Substitutions in a designed minibinder against a bacterial thioredoxin-dependent peroxiredoxin

The target was a thioredoxin-dependent peroxiredoxin from Bacteria.

Target sequence: MTERSAEVAQPPVPAAGDQAPDVALPDERGTIHRLADERGRWVVLYFYPEDDTPGCTTEACQFRDAHEEINDRGAEVWGISPDGAASHAAFRSKFNLPFTLLSDEDHSVSNRYGAWRLKNNYGREYMGIQRSTFLVDPTGRIAHVWPKVKADGHAADVLATLEAARSAYPA

Starting binder sequence: QDYDFDYRRHPGLRELVEEVRALDPRFDLRRPYRSLARFFKRNRRLKRRFRRRMRRGGRQSPVFWDDFFDQFEDE

In silico complex, binder last:
């Protein structure tokens, strides 16, 4: 018996409550950042398509502007894109970004988070990074998922959600 | 939007803004992102044609244009 045929499956997006998929990726200096080393802290993991695009710049600059408040609430911000170290270094310098940018050149981490997806533009299909964000709690579990993000206003939404999640988190 | 992107730093965006300004006398250069958003919302067929052309044009990467135009998608 054939249940389904010909449909292209989308990669699953991890849900709130799941253990966050592992991250071990280099920053612009080659230093490997490991999500497993961040226990005891909150981590905002956000996936974006490419350095220095209009949407990605808006998102990064709004995270920059909220960064101190996010840090004050015990959270780190990690931006993840397929760009290499030189691109990230230039992007950080150009917009004075104070948080970590990590290179996922082969899309492996993005794929584990369901962010490397088949997209459709008026019938034309292509693989690309779906702008998305994951709030990871101090035990390494996902506290909140933004599976499809619109850049403008997102950092403020993350900050508000972080505050609410912290208030509900056992002391 | 609180942070308008500086289109002048991207040759392809400069060209796009110049073309849209020629078509839309209400374009506000002080708020170029908002002006583009309003124009594309009213002109979906033109948005698709611009997207295809810009992606082919080589001024910016196809990913750049996909990210840019996806910000104006109607749900």
């Amino acid at each position: 018996m054939t249940e389904r045929s010909a449909e292209v499956a989308q990669p699953p997006v991890p849900a709130a409550g799941d253990q966050a998929p592992d991250v071990a990726l280099p920053d612009e200096r080659g230093t490997i950042h490991r999500l497993a080393d961040e226990r005891g802290r909150w981590v905002v993991l956000y996936f974006y398509p490419e350095d220095d695009t209009p949407g990605c710049t808006t998102e990064a600059c709004q995270f920059r502007d909220a960064h101190e408040e996010i840090n004050d609430r015990g959270a780190e911000v990690w931006g993840i894109s397929p760009d290499g170290a030189a691109s990230h270094a230039a992007f950080r310098s150009k917009f004075n970004l104070p948080f970590t940018l990590l290179s996922d050149e082969d899309h492996s981490v993005s794929n584990r988070y369901g962010a490397w997806r088949l997209k459709n533009n008026y019938g034309r299909e292509y693989m690309g990074i779906q702008r998305s964000t994951f709030l990871v709690d101090p035990t390494g579990r996902i506290a909140h998922v933004w599976p499809k993000v619109k850049a403008d206003g997102h950092a403020a939404d993350v900050l508000a959600t972080l505050e609410a999640a912290r208030s509900a988190y056992p002391a | 939007q609180d942070y308008d992107f500086d289109y002048r730093r991207h040759p392809g965006l400069r060209e796009l803004v110049e073309e849209v300004r020629a078509l839309d006398p209400r374009f506000d250069l002080r708020r170029p992102y908002r002006s583009l958003a309003r124009f594309f919302k009213r002109n979906r067929r033109l948005k698709r044609r611009f997207r295809r052309r810009m992606r082919r044009g080589g001024r910016q990467s196809p990913v750049f244009w996909d990210d840019f135009f996806d910000q104006f998608e109607d749900e």

All structures, and all gains, losses and neutral results given here, were computed; none was measured.

Assuming the binder acquired Gln1→Lys + Asp67→Pro, the complex was predicted to be far less stable than the baseline, meaning the best design so far, here the starting design. The baseline was kept. Gln1, in the N-terminal loop, had hydrogen-bonded to the target's Thr58 and packed on its Asp152. Asp67, in helix 4, had hydrogen-bonded to Thr53 and to the backbone of Gly55 and Cys56, and formed a salt bridge with Arg131. The mutant's pose was too uncertain to show new contacts. Proline has neither the charge nor the polar side chain behind Asp67's contacts, which may explain much of the loss, although the two substitutions were not separated.

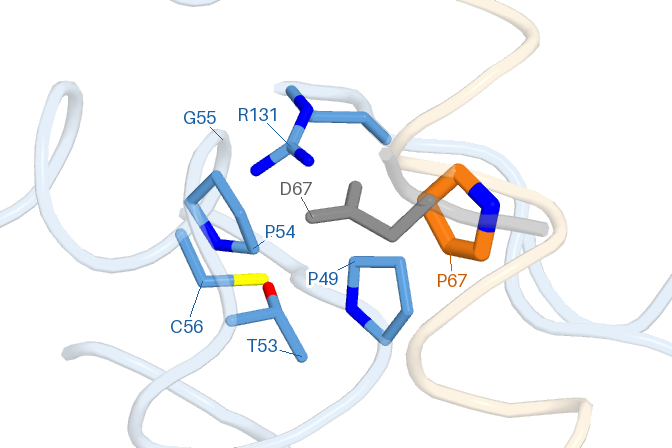
Close-up of Asp67→Pro laid onto the earlier design's pose, with the old side chain in gray, the new one in orange and target residues, including Thr53, Gly55, Cys56 and Arg131, in blue. Here and below, any dashes link polar atoms that lie close in one sampled model; some don't hold up in repeat predictions, and the text doesn't count them.

The predicted outcome of Arg48→Phe was a complex about as stable as before, so the baseline stayed the same. Arg48, in helix 3, had packed on the target's Tyr122, and Phe48 did likewise. A flat aromatic ring can rest against tyrosine much as the long arginine chain does, which probably accounts for the even result.

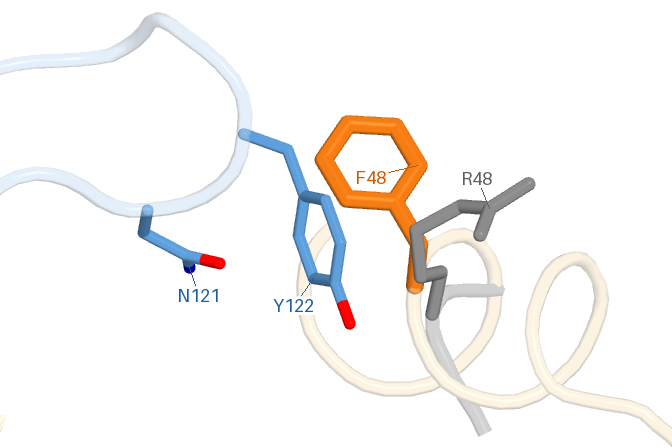
Close-up of Arg48→Phe, with target residues Asn121 and Tyr122.

Relative to the baseline, Asp70→Lys was predicted to bind far worse, and it was not carried forward. Asp70, in helix 4, had only a marginal contact with the target's Lys119, and the mutant gave no reliable pose. The substitution replaced a negative charge with a positive one near a lysine, so repulsion may have contributed. So slight a contact does not fully explain so large a predicted loss.

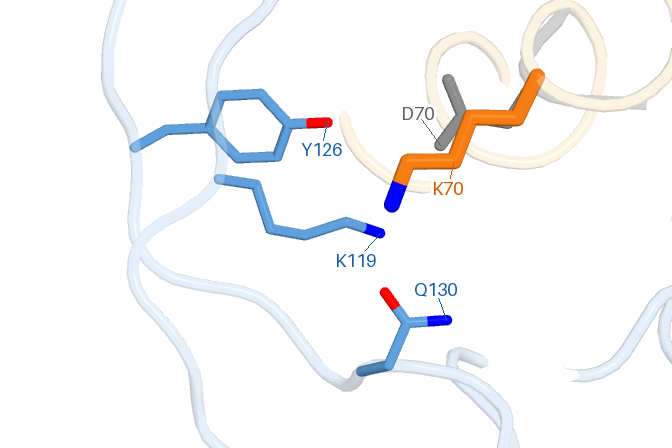
Close-up of Asp70→Lys laid onto the earlier design's pose, with target residues Lys119, Tyr126 and Gln130.

Assuming the binder acquired Lys47→Ala + Arg51→Gln + Val63→Glu, the complex was predicted to be about as stable as before, and the baseline was retained. In helix 3, Ala47 packed on the target's Tyr122, which Lys47 had not steadily touched, while position 51 kept only marginal contacts. In helix 4, Val63 had packed on Pro49 and Glu50, whereas Glu63 placed a like charge near Glu50. The binder's Arg44 and Arg48 gained contacts with Tyr122, but Asp67 lost its hydrogen bonds to the backbone of Gly55 and Cys56. These gains and losses may have offset one another.

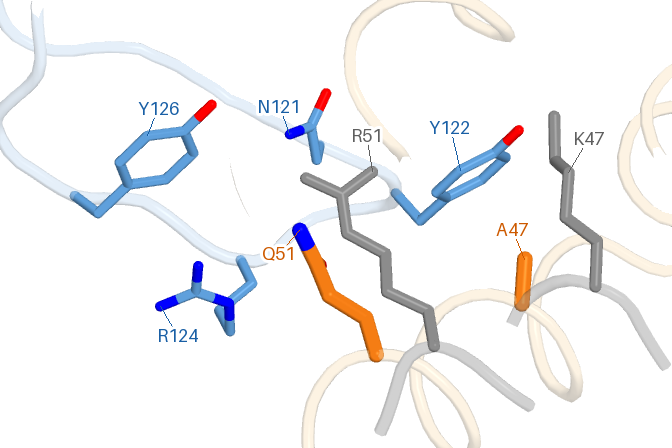
Close-up of Lys47→Ala and Arg51→Gln, with target residues Asn121, Tyr122, Arg124 and Tyr126.

The predicted outcome of Phe64→Leu + Asp70→Glu was a less stable complex, and the baseline did not change. Phe64, in helix 4, had packed on the target's Thr53 and Pro54; Asp70 had lain at the edge of contact with Lys119. Neither new side chain could be placed with confidence. Leucine is smaller than phenylalanine and lacks its ring, so weaker packing at position 64 is a plausible cause. Asp70→Glu preserved the negative charge, but its share of the effect is unknown.

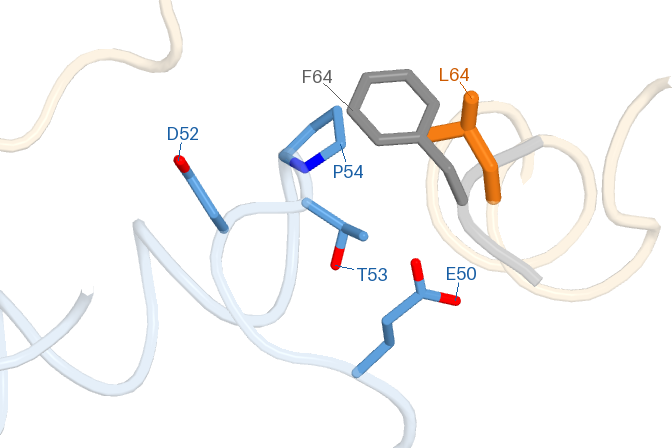
Close-up of Phe64→Leu, with target residues Glu50, Asp52, Thr53 and Pro54.

Relative to the baseline, Phe5→Asn was predicted to bind far better, and this mutant became the new baseline. Phe5, in the N-terminal loop, had packed on the target's Thr53, Pro54 and Thr57, while Asn5 made no steady contact. The gains appeared at its neighbors: Tyr3 hydrogen-bonded to Gln62, and Asp6 formed a salt bridge with Lys94, although Asp6 also lay near the like-charged Asp52. Asp67 lost its hydrogen bond to the backbone of Cys56. The improvement may therefore have come from the new polar contacts nearby rather than from asparagine itself.

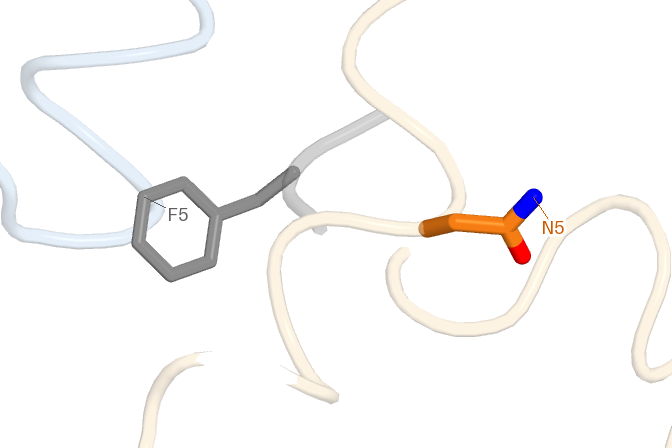
Close-up of Phe5→Asn with the old binder laid onto the new pose; no target residue is close enough to be drawn.

Assuming the binder acquired Tyr3→Met, the complex was predicted to be far less stable than this new baseline, which was kept. Tyr3 had packed on the target's Thr57, Thr58, Cys61 and Phe95 and hydrogen-bonded to Gln62. Met3 packed only on Thr57. The binder's His10 also lost its contacts with Asp52, and Asp6 its packing on Phe95, while Asp67 regained a hydrogen bond to the backbone of Cys56. Methionine has neither an aromatic ring nor a hydroxyl group, which fits the loss of both packing and hydrogen bonding at position 3.

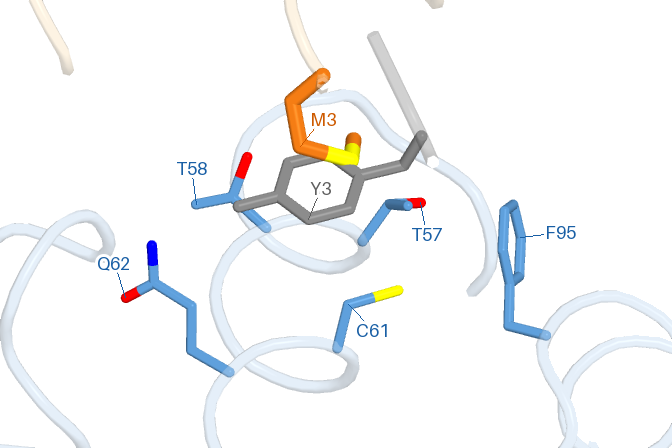
Close-up of Tyr3→Met, with target residues Thr57, Thr58, Cys61, Gln62 and Phe95.

The predicted outcome of Val63→Ile + Asp67→Ser was a far less stable complex, and the baseline was unchanged. Val63 had packed on the target's Pro49 and Glu50. Asp67 had packed on Pro49 and Thr53, hydrogen-bonded to Thr53 and the backbone of Gly55, and formed a salt bridge with Arg131. The mutant's pose was not dependable. Serine is polar but uncharged, so it could not replace the salt bridge; that is a likely contributor, though the pair was tested only together.

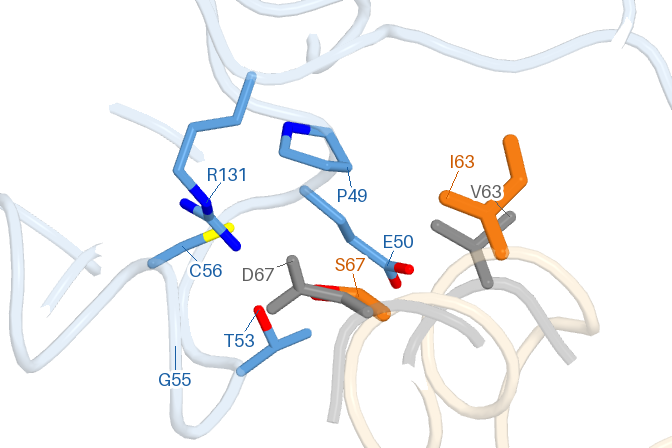
Close-up of Val63→Ile and Asp67→Ser, with target residues Pro49, Glu50, Thr53, Gly55, Cys56 and Arg131.

Relative to the baseline, Asp4→Tyr + Asn5→Trp + Arg9→Glu was predicted to bind better, and the triple mutant became the baseline. All three positions lie in the N-terminal loop. Asp4 and Asn5 had made no steady contact. Tyr4 packed on the target's Thr58, Cys61 and Gln62 and hydrogen-bonded to Asp65, and Trp5 packed on Pro54 and Thr57. Arg9 had sat near the like-charged Lys94, with which Glu9 formed a salt bridge. The binder shifted on the target, and some contacts of Asp2 and Tyr3 were lost. Added aromatic packing and relieved repulsion may both have helped, but the substitutions were not tested singly.

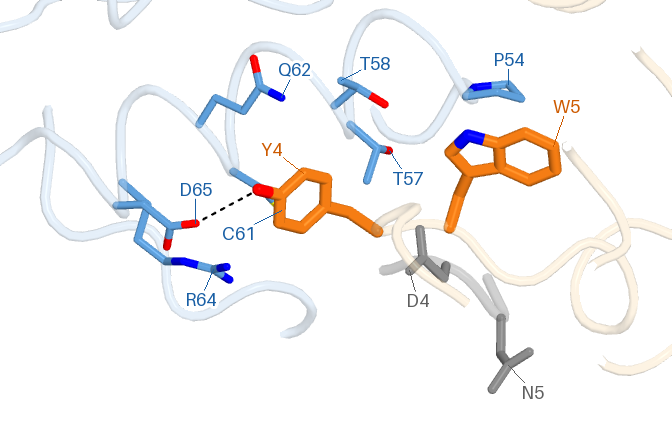
Close-up of Asp4→Tyr and Asn5→Trp, with target residues Pro54, Thr57, Thr58, Cys61, Gln62, Arg64 and Asp65.

Assuming the binder acquired Arg59→Ser, the complex was predicted to be about as stable as before, and the baseline stayed in place. Position 59, in the loop before helix 4, had no steady target contact with either residue. Losing a large, charged side chain there probably mattered little because it was not engaged with the target.

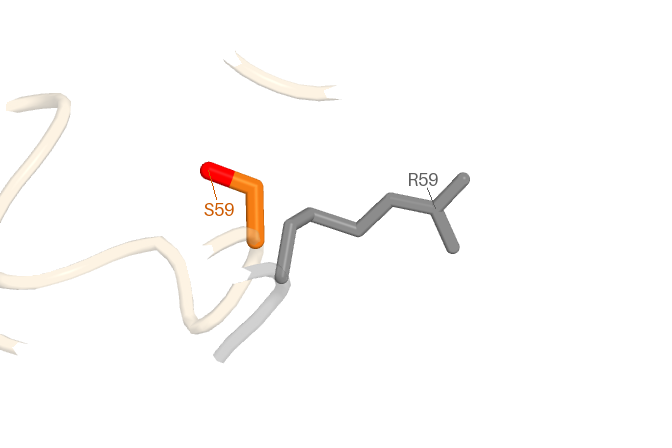
Close-up of Arg59→Ser; no target residue is close enough to be drawn.

The predicted outcome of Trp5→Phe was a less stable complex, and Trp5 was retained. Trp5 had packed on the target's Pro54 and Thr57; Phe5 kept only the packing on Pro54. Gln1 gained a contact with Thr58, evidently without making up the difference. Phenylalanine's smaller ring probably covered less of this surface.

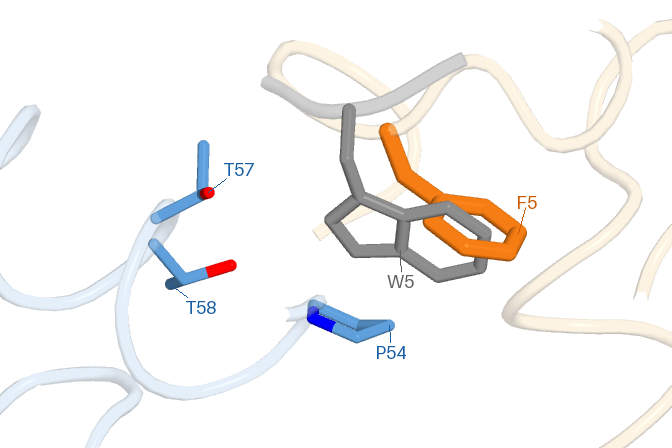
Close-up of Trp5→Phe, with target residues Pro54, Thr57 and Thr58.

Relative to the baseline, Trp5→Phe + His10→Asn was predicted to bind far worse, and neither substitution was carried forward. Phe5 again packed on the target's Pro54 but not on Thr57. His10, in the same loop, had made slight contact with Asp52, and Asn10 made none that was steady. Because Trp5→Phe alone had cost less against the same baseline, His10→Asn appeared to add to the loss. The small contact at position 10 does not explain the size of that addition.

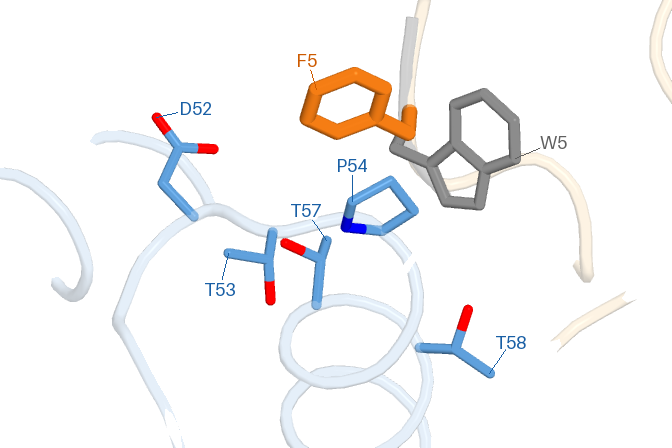
Close-up of Trp5→Phe in the double mutant, with target residues Asp52, Thr53, Pro54, Thr57 and Thr58.

Assuming the binder acquired Tyr4→Trp + Glu73→Ile, the complex was predicted to be about as stable as before, and the baseline was not replaced. Trp4 reproduced Tyr4's contacts: packing on the target's Thr58, Cys61 and Gln62, and a hydrogen bond to Asp65. Glu73, near the C-terminus, had only grazed Tyr122, and Ile73 made no steady contact. Both tyrosine and tryptophan offer a large aromatic ring and a polar group, which probably made them interchangeable here.

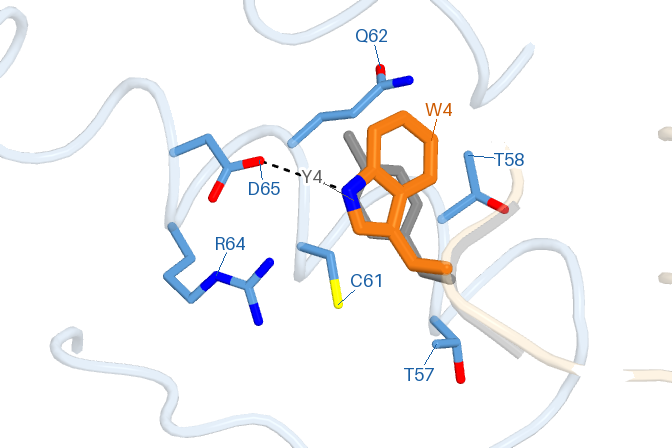
Close-up of Tyr4→Trp, with target residues Thr57, Thr58, Cys61, Gln62, Arg64 and Asp65.

The predicted outcome of Glu9→Gln + Ser61→Ala was a more stable complex, and the double mutant became the baseline. Gln9 exchanged the salt bridge with the target's Lys94 for a hydrogen bond. Ser61, in the loop before helix 4, had hydrogen-bonded to Glu50, a contact Ala61 could not make. Elsewhere, Tyr3 packed on Thr58 and hydrogen-bonded to Asp152, and Arg55 hydrogen-bonded to the backbone of Asn121. The direct changes do not explain the improvement; the new contacts of Tyr3 and Arg55 may, but neither substitution was isolated.

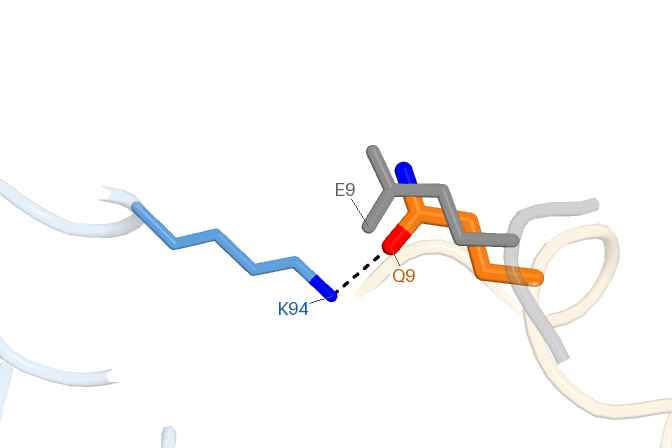
Close-up of Glu9→Gln, with target residue Lys94.

Relative to the baseline, Tyr4→His + Leu13→Ile was predicted to bind far worse, and the baseline held. Tyr4 had packed on the target's Thr58, Cys61 and Gln62 and hydrogen-bonded to Asp65, while Leu13, in helix 1, had only brushed Pro54. No trustworthy pose was obtained. Histidine's smaller ring may have filled the site less well than tyrosine, but a contribution from Leu13→Ile cannot be excluded.

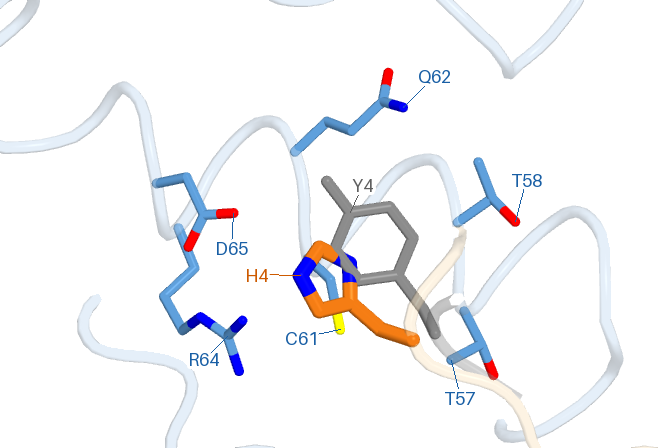
Close-up of Tyr4→His, with target residues Thr57, Thr58, Cys61, Gln62, Arg64 and Asp65.

Assuming the binder acquired Arg52→Leu + Arg55→Phe + Asp67→Ile, the complex was predicted to be far less stable, and the baseline was preserved. Leu52 packed on the target's Tyr122. Arg55 had packed there too and hydrogen-bonded to the backbone of Asn121, Tyr122 and Arg124; Phe55 packed on Arg124 and kept one hydrogen bond to it, through its own backbone. Ile67 packed on Pro49 but lost Asp67's hydrogen bonds and its salt bridge with Arg131. Replacing two polar, charged side chains with hydrophobic ones probably cost more than the new packing returned.

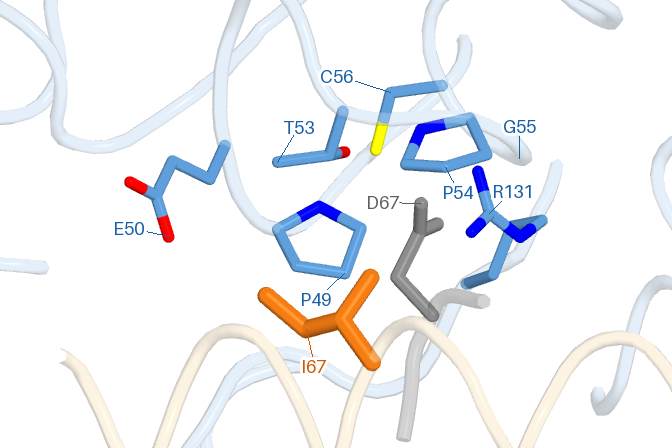
Close-up of Asp67→Ile, with target residues Pro49, Glu50, Thr53, Pro54, Gly55, Cys56 and Arg131.

The predicted outcome of Pro62→Trp + Asp67→Ser + Phe68→Ile was a far less stable complex, and none of the three was carried forward. All lie in helix 4. Pro62 had packed on the target's Arg124 and Tyr126, Phe68 on Pro54, and Asp67 had held its hydrogen bonds and the salt bridge with Arg131. The mutant's pose was unresolved. Loss of the charge at position 67 is a likely factor, but the three effects cannot be separated.

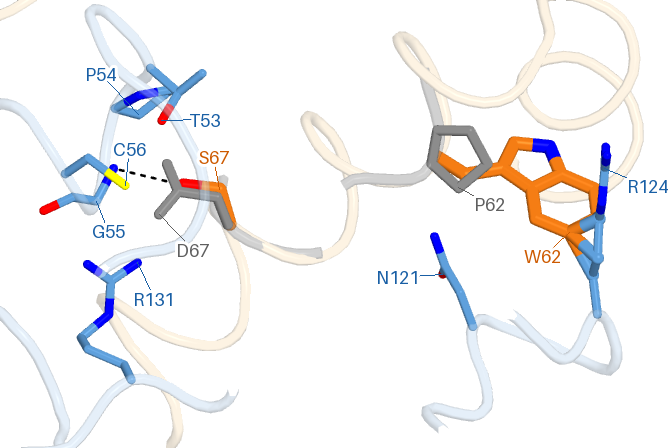
Close-up of Pro62→Trp and Asp67→Ser, with target residues Thr53, Pro54, Gly55, Cys56, Asn121, Arg124 and Arg131.

The best design overall was therefore the Glu9→Gln + Ser61→Ala mutant. It differed from the starting design by Asp4→Tyr + Phe5→Trp + Arg9→Gln + Ser61→Ala and was predicted to bind far better.

Final binder sequence: QDYYWDYRQHPGLRELVEEVRALDPRFDLRRPYRSLARFFKRNRRLKRRFRRRMRRGGRQAPVFWDDFFDQFEDE

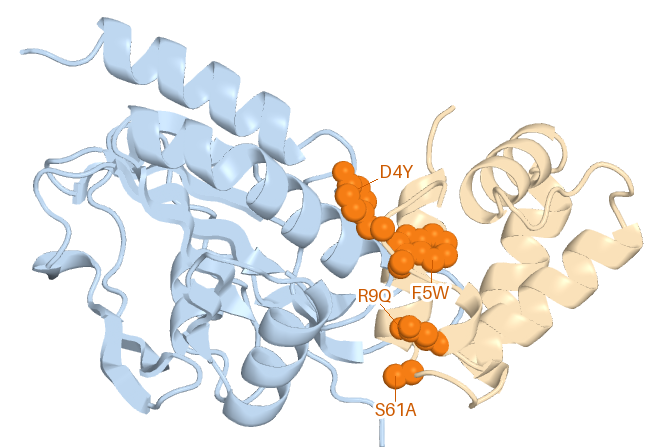
The whole final complex, with the target in pale blue, the binder in pale orange and the side chains that differ from the start as orange spheres.

For this target, the predictions favor a binder that joins an aromatic N-terminal loop to a helix 4 carrying both hydrophobic and acidic side chains. In the loop, position 3 favors tyrosine, which can pack and hydrogen-bond; methionine was a poor substitute. Position 4 favors a large aromatic residue with a polar group, either tyrosine or tryptophan, near the target's Thr58, Cys61, Gln62 and Asp65. Histidine is doubtful there, having been tested only alongside another substitution. Position 5 favors tryptophan over phenylalanine against Pro54 and Thr57, yet asparagine also outperformed phenylalanine in an earlier background, so contact at that position is not the whole story. Near Lys94, position 9 seems to favor glutamate or glutamine over arginine, and histidine appears worth keeping at position 10.

In helix 4, aspartate at position 67 is the most consistent requirement: it reaches Thr53, the backbone of Gly55 and Cys56, and Arg131. Every mutant that replaced it, with proline, serine or isoleucine, was predicted to be far worse, though always with other changes present. Phenylalanine at positions 64 and 68 probably supplies useful packing around Pro54, and a positive charge at position 70 is best avoided. Helix 3 looks more tolerant where it meets Tyr122, since arginine and phenylalanine were equivalent at position 48, but Arg55 is better retained until it is tested alone. Position 59, which makes no steady contact, appears free to vary.